# Nanobody changes against Christensenella histidinol-phosphatase

Target, histidinol-phosphatase (possibly one domain of it): MFDYHIHSNVSHDAYDSPVRVAMAAKEKGFAEICFTEHQEIDYPYPEEGMVTLDDALYDRELRKARERVPGIGIKKGVEVSLMPGSLQKIAGYIGSREFDFVIASQHTIKEKDPYFGDSFEGKTLRQAQREYLEEMLFDLEHYEDFDVAGHIGYLDKYLPNIDSLKEKTPFEYRDFPDLLDAILKSVILRGKGIEVNTSNYSVYEWPTPIKSVLKRFYELGGEVVTVGSDAHVADKVGWRFADAAEYMKECGARYVCRFSGRVPEFVPLEKF

Starting nanobody: EVQLVESGGGLVQAGGSLRLSCVASGISLKYRTTAWYRQPPGNERDWVATIELKITHDADSVKGRFTVSRDNAKNTLYLQMNSLEPEDTATYYCWDFSKKIWGQGTLVTVSS

Predicted starting complex, target first:
């Protein structure tokens, strides 16, 4: 098994060191992990203390983890947060660094993160979901230097906490077929992929993306898929991966990808 | 100024229970991912339990014995600790993931 979405204390929002995360993953029998530390350029909540990624610290901590935790593969990745006004800065950052793997995530809609609950103010559920997908499409059409689109459906993870909404139903493919096709085709036609993210099991009995969207990805000829826990504590590495593998099989997956130097390796799902 | 203040620690016999509290000021816990960590004597801080939105996650070592909860009206995170063991002896800390802020800690001592 390998986990391709992990945060350590190199990210602002986690405590466990890369050494501790690697030890936990090795104890669970993982062959490889990829750290995907946050890069939150122009994040619209300055009071939250979000900071840019310290590249020198990151390299030093990964070298330490490789030395102290032999017998597990350790890849260097990044999770960048896309925003329409920041795409040039993000491209400059990613283009000037060397990563094994890059996740392009849509964490904000019109400069509001669903995590804080204000992305739904003054909107119906369907309006908010449409705006999320529209901004994702814009960002993915105008930003090229990534390997997978992160957790498609991120907005819906926060629905249970939104008191102002009567209806709290995650979107399905049929709710936005034209937008979702445009998003999926934008990554597929450029040889990119999508992420299956198990953190969604905290709220629902499925990972992101929802089954109808993941099935559509394969129907459109999508091939590149990674699996990530989005772990922010070492103990959550590989969380619910057996369930995610079964879910992927039901959607028509035959492979899971891992990466080296931005190049995918296709591993048969039965060997994941 | 953002602060997290833990309380409720003390001396308890093995098999006993304690309830820890973490009162937040300067932030609202409702939307935040917050956690309990513990630091056994002479050791690093270990993750215990996290609350994210309405969902909780527990370390395997405490699963079924400890419960994290949150009271949004009181802006307080709780840790209910049952069936305590001597190995649970530690200073317990409240942690906010996005602010990267600790409380001062509350000591729990479990006697055999």
């Amino acid at each position: 098994m390998f986990d391709y979405h992990i945060h350590s204390n190199v990210s602002h929002d986690a405590y466990d060191s890369p050494v501790r995360v690697a030890m936990a993953a090795k104890e669970k029998g993982f062959a490889e992990i990829c750290f995907t530390e946050h890069q939150e350029i122009d994040y619209p909540y300055p009071e939250e203390g979000m900071v840019t990624l310290d590249d020198a610290l990151y390299d030093r901590e990964l070298r330490k983890a490789r030395e102290r935790v032999p017998g597990i593969g350790i890849k260097k990745g990044v999770e960048v947060s896309l925003m329409p006004g920041s795409l040039q800065k993000i491209a400059g950052y990613i283009g000037s660094r060397e990563f094994d793997f890059v996740i392009a995530s849509q964490h904000t809609i019109k400069e509001k993160d669903p995590y804080f609950g204000d992305s739904f103010e003054g909107k119906t559920l369907r309006q908010a979901q449409r705006e999320y997908l529209e901004e994702m499409l814009f960002d993915l059409e105008h930003y090229e230097d990534f390997d997978v689109a992160g957790h498609i459906g991120y907005l819906d993870k926060y629905l249970p906490n939104i008191d102002s909404l009567k209806e709290k139903t995650p979107f399905e493919y049929r709710d936005f077929p034209d937008l979702l096709d445009a998003i999926l085709k934008s990554v597929i036609l450029r040889g990119k992929g999508i992420e299956v993210n198990t953190s969604n099991y905290s709220v629902y009995e499925w990972p992101t993306p929802i089954k109808s969207v993941l099935k559509r990805f394969y129907e459109l000829g999508g091939e590149v898929v990674t699996v990530g826990s989005d772990a922010h504590v070492a103990d959550k590495v590989g969380w619910r991966f057996a369930d995610a593998a079964e879910y992927m099989k039901e959607c028509g997956a035959r492979y899971v990808c891992r990466f080296s130097g931005r190049v995918p390796e296709f591993v048969p799902l039965e060997k994941f | 100024e953002v602060q997290l203040v833990e309380s409720g620690g003390g001396l308890v016999q093995a098999g006993g229970s304690l309830r820890l509290s973490c009162v937040a000021s300067g932030i609202s816990l409702k939307y935040r991912t917050t956690a309990w960590y513990r630091q056994p004597p002479g050791n690093e801080r270990d993750w215990v339990a996290t609350i994210e939105l309405k969902i909780t996650h527990d370390a395997d070592s405490v699963k079924g014995r400890f419960t994290v909860s949150r009271d949004n009206a009181k802006n307080t995170l709780y840790l209910q600790m049952n069936s305590l063991e001597p190995e649970d002896t530690a200073t317990y800390y409240c942690w906010d993931f996005s602010k990267k802020i600790w409380g001062q800690g509350t000591l729990v001592t479990v006697s055999s």

Numbering is sequential along each chain. The nanobody's CDR1 meets target Y115, F116 and E48, CDR2 lies against K157, Y158, N161 and K236, and CDR3 reaches the N9–Y15 loop and V233. The framework touches target Y15 and R20.

Structures and binding effects here are model predictions, and experiments might disagree. Each candidate changes the current lead, initially the starting nanobody, and is compared with it.

## Y31R, E52T, I55Y and F97Y

Together, Y31R, E52T, I55Y and F97Y are predicted to weaken binding greatly. In the lead, binder Y31 rests on target F116, binder E52 pairs with target K157, and binder F97 sits against target D13, H232 and V233. The candidate cannot be placed reliably, so its contacts are unknown.

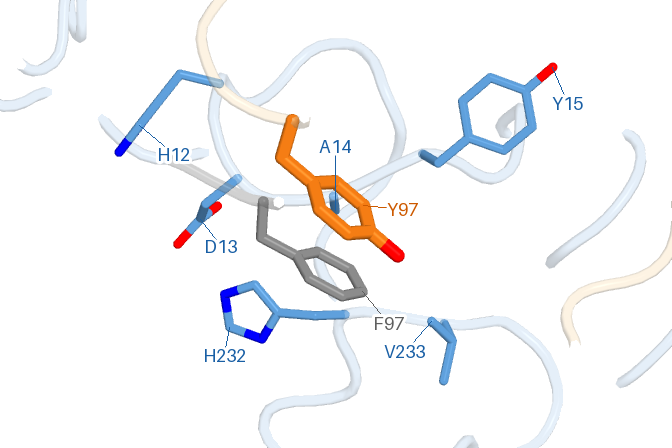
F97Y near target D13, H232 and V233, with the old side chain gray, the new orange and the target blue. Dashes in these pictures mark polar contacts in a single prediction; the discussion ignores those that don't recur across predictions.

## Y31W and E52L

With Y31W and E52L, the predicted effect is strongly negative. Again no dependable pose emerges. The larger ring may fit poorly beside target F116, and leucine cannot keep the salt bridge to target K157, but neither explanation is tested separately.

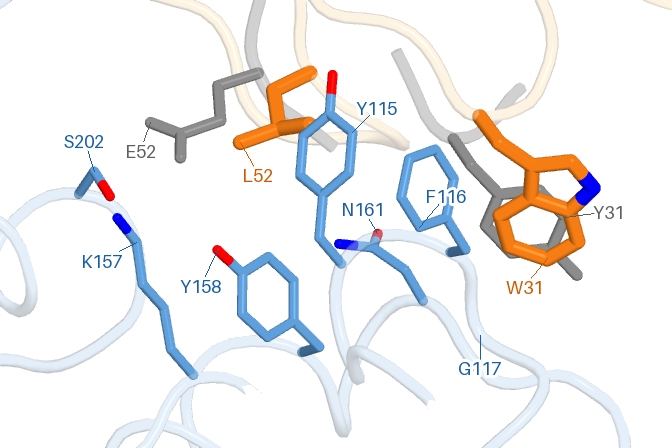
Y31W and E52L with target Y115, F116 and K157.

## R32E and H57D

R32E with H57D is predicted to strengthen binding. In CDR2, aspartate gives up histidine's packing on target S202 and W239 but forms a salt bridge with K236. In CDR1, glutamate turns a salt bridge with target E48 into a like-charge encounter. The K236 pairing and new packing on target Y115 may outweigh that cost. This becomes the current lead.

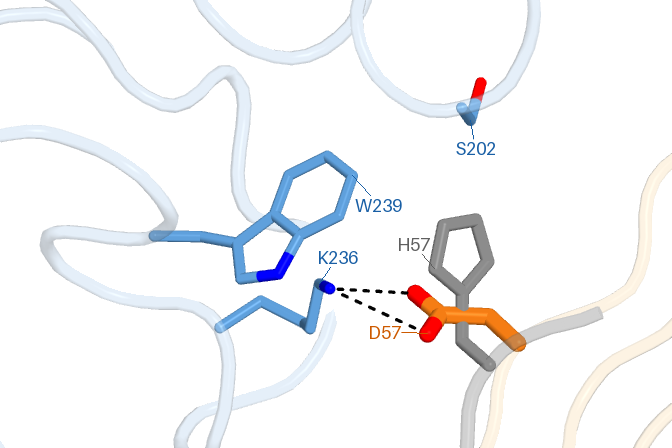
H57D beside target S202, K236 and W239.

## Y31N, T33V, D57H and K100R

Y31N, T33V, D57H and K100R leave the modelled interaction about the same. Binder N31 keeps the backbone hydrogen bond to target Y115 and the packing on F116, while binder H57 loses the salt bridge to target K236. Binder R100 hydrogen-bonds to the target backbone at N9 and S11 instead of H12 and A14. The lead stays.

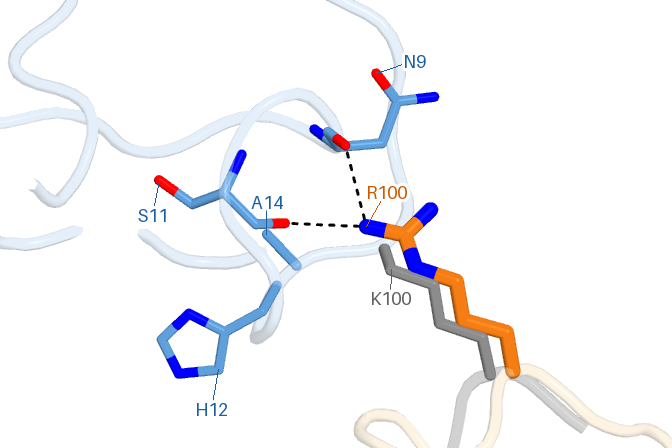
K100R near target N9, S11, H12 and A14.

## Y31L, D57S, F97L and S98N

The modelled interaction gets much weaker with Y31L, D57S, F97L and S98N. The leucines lose the rings' packing on target Y115, F116 and V233, and serine cannot form the salt bridge with target K236. Smaller side chains probably leave these surfaces poorly covered.

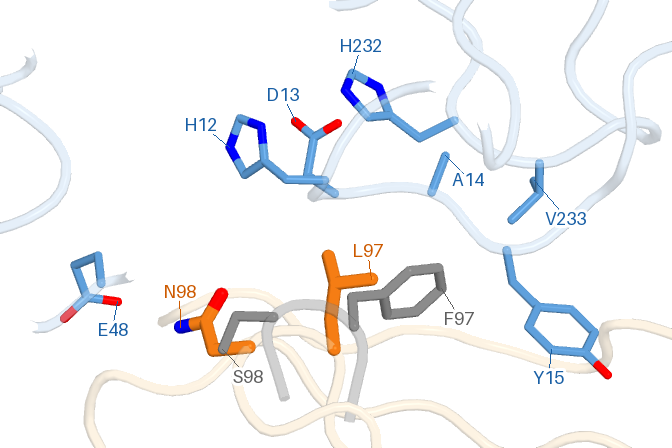
F97L and S98N near target D13, A14, E48 and V233.

## Y31F, K54R, D57N and S98R

For Y31F, K54R, D57N and S98R, the predicted effect is positive. Binder R98 forms a salt bridge with target E48, which serine hardly reached. Binder R54 keeps lysine's pairing with target D163 and adds a hydrogen bond to the P160 backbone, despite nearby K168. Binder F31 retains tyrosine's contacts, and N57 trades the salt bridge with target K236 for a hydrogen bond. The arginines plausibly help, though neither is isolated. All four changes carry forward.

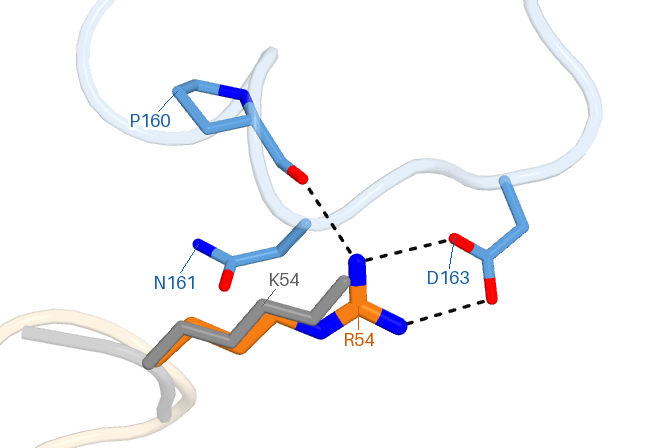
K54R with target P160, N161 and D163.

## I55F and R98Y

I55F plus R98Y is predicted to weaken binding sharply. Tyrosine lies against target H12 and D13, giving up arginine's salt bridge with E48. Phenylalanine keeps contact with target V203 but leaves K157 for N161. The new packing apparently does not replace what is lost.

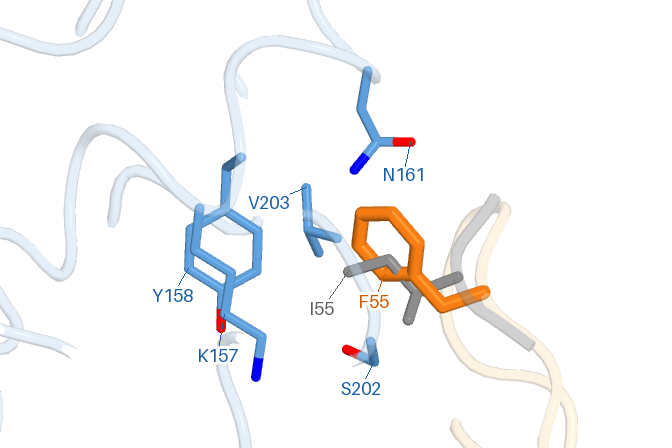
I55F among target K157, N161 and V203.

## E32Y and A59S

E32Y and A59S have a large negative predicted effect. The new tyrosine packs on target Y115 and F116, but binder F31 loses its packing on Y115, suggesting that the neighbouring rings compete. Binder N57 also loses its hydrogen bond to target K236. Serine, like alanine, only grazes target D235.

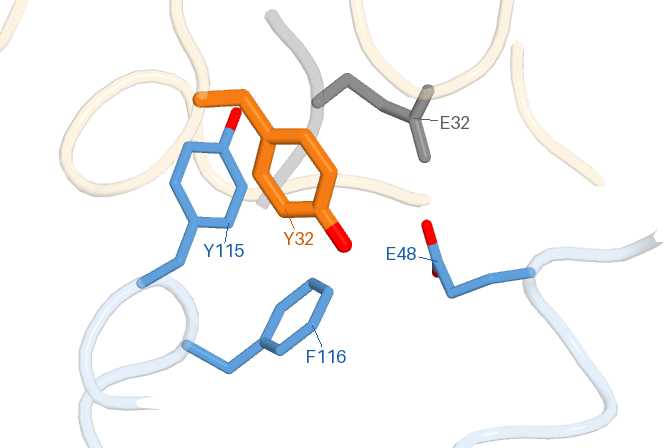
E32Y near target E48, Y115 and F116.

## F31L, E52P, I55W and N57L

Combining F31L, E52P, I55W and N57L makes the modelled interaction far weaker. No trustworthy pose results. Proline could distort CDR2, tryptophan could crowd target K157 and V203, and leucine's side chain cannot hydrogen-bond to target K236.

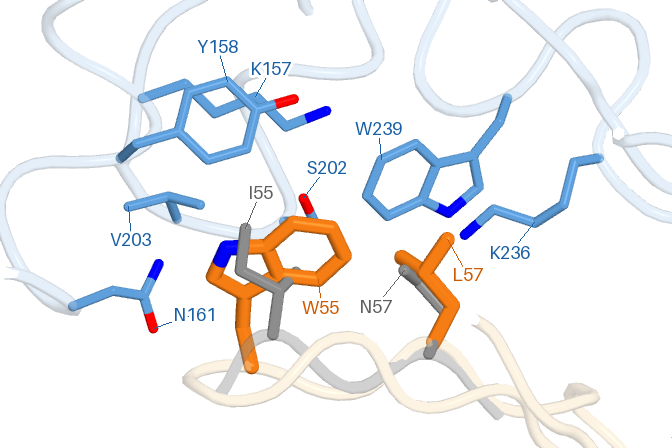
I55W and N57L laid onto the lead's pose, near target K157, V203 and K236.

## F31R, R54Y, A59Y and F97L

The predicted effect of F31R, R54Y, A59Y and F97L is heavily negative. The candidate's placement is uncertain. It removes the rings that cover target F116 and V233 and the charge that pairs with target D163, any of which could matter.

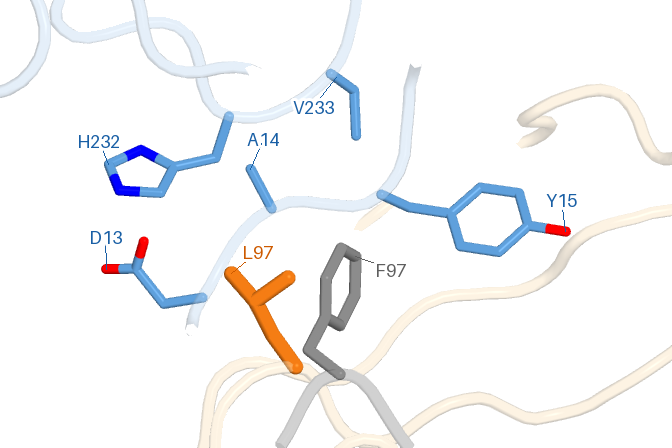
F97L near target D13, A14, Y15 and V233.

## E32M, A59K, F97K and K100S

E32M, A59K, F97K and K100S are predicted to weaken binding. Binder K59 and K97 gain salt bridges with target D235 and D13, respectively. However, phenylalanine's packing on target A14, Y15 and V233 disappears, as does binder N57's hydrogen bond to target K236. Charge pairing seems not to cover those losses.

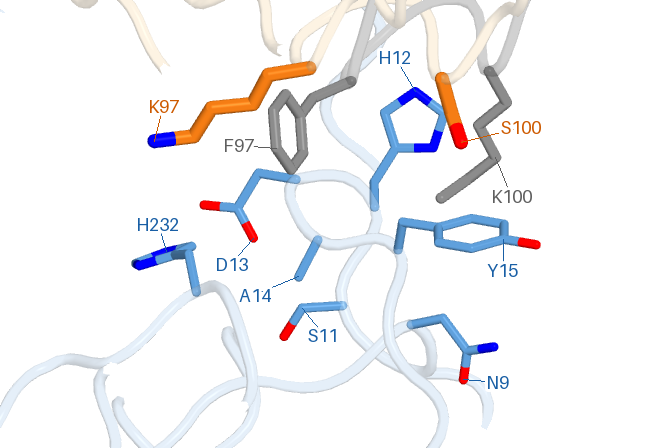
F97K and K100S along target H12, D13, A14 and Y15.

## S28N

S28N alone makes the modelled interaction much weaker. Neither residue at this CDR1 position has a lasting contact with the target, so direct contacts do not explain the result. Binder F31, N57 and F97 lose interactions with target Y115, K236 and Y15, respectively, which may reflect altered loop shape.

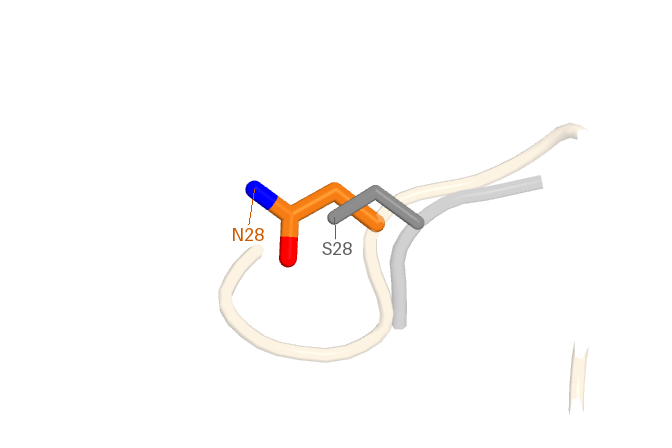
S28N, with no target residue close enough to draw.

## E32L and L53I

With E32L and L53I, binding is predicted to weaken substantially. The pose shifts: binder I53 leaves target Y115 and adds contacts with K157, P160 and V203. Binder F31 and E52 also stop packing on target Y115. Isoleucine's branching near the backbone may reseat CDR2, although E32L could contribute.

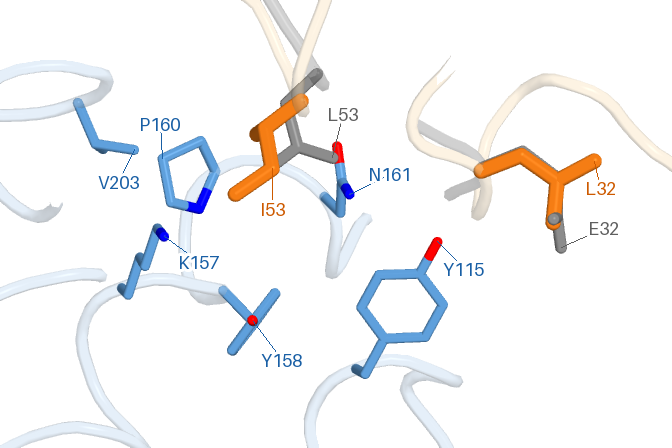
L53I and E32L near target Y115, K157 and Y158, with the old binder laid onto the new pose.

## T33V

T33V on its own is predicted to strengthen binding. Valine replaces threonine's hydroxyl with a methyl group, but both residues only brush target Y115, so the contacts offer no explanation. The change, earlier part of a neutral combination, now enters the current lead.

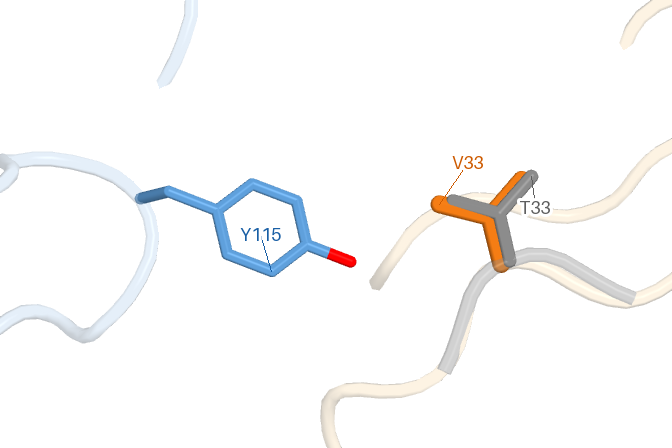
T33V beside target Y115.

## E32V, R54G, N57D and F97S

The modelled interaction gets far weaker with E32V, R54G, N57D and F97S. Glycine gives up arginine's interactions with target P160 and D163, and serine loses the ring's packing on target A14 and V233. Aspartate restores the salt bridge to target K236, apparently without compensating.

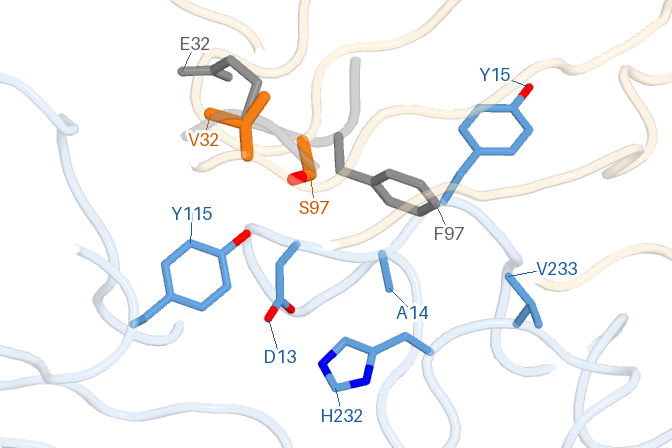
F97S and E32V with target D13, A14, Y115 and V233.

## E52Q, I55L, F97T and R98Y

E52Q, I55L, F97T and R98Y have a strongly negative predicted effect. Glutamine loses the hydrogen bond to target Y158, and leucine keeps target V203 but not K157 or S202. Threonine loses target A14 and V233, while tyrosine again forfeits the E48 salt bridge. Losses across both CDR2 and CDR3 probably add up.

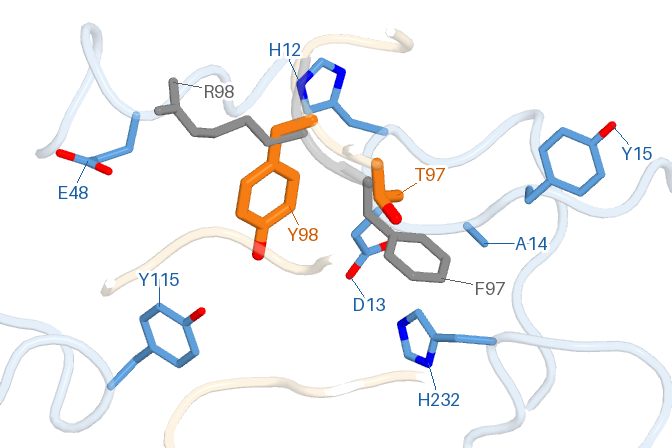
F97T and R98Y near target H12, D13 and E48.

## The final design

The best design overall is the T33V candidate: EVQLVESGGGLVQAGGSLRLSCVASGISLKFEVTAWYRQPPGNERDWVATIELRITNDADSVKGRFTVSRDNAKNTLYLQMNSLEPEDTATYYCWDFRKKIWGQGTLVTVSS

It carries Y31F, R32E, T33V, K54R, H57N and S98R. Its modelled pose is confident, and it is predicted to bind far more strongly than the start.

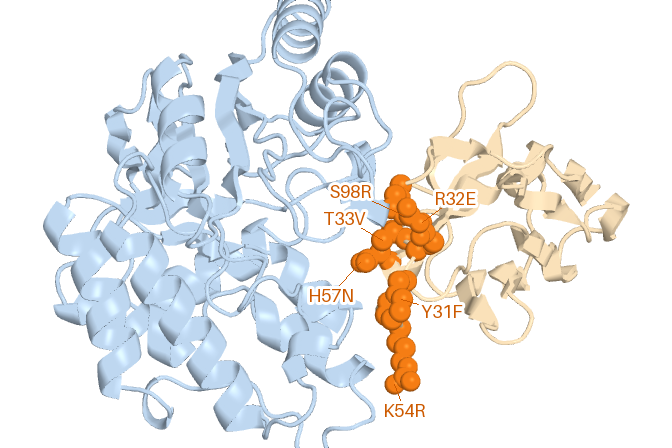
The final complex, with the target pale blue, the binder pale orange and the changed side chains as orange spheres.

## What this target wants

The predictions favor phenylalanine at binder position 97, against target D13, A14 and V233. Every candidate replacing it fares worse, though always with other changes present. At binder 31, phenylalanine or tyrosine suits target Y115 and F116, and asparagine is tolerated in one combination.

They also favor arginines at binder 54 and 98, facing target D163 and E48, and asparagine or aspartate at binder 57, facing target K236. Binder E52, L53 and I55 are worth keeping against the surface around target Y115, Y158 and V203, and valine is preferred at binder 33. The untested framework supplies aromatics against target Y15 and V233, and acids against R20.

The predictions argue against S28N and, less directly, against large rings at binder 32 or 55, tyrosine at 98, and trading established packing for a new salt bridge.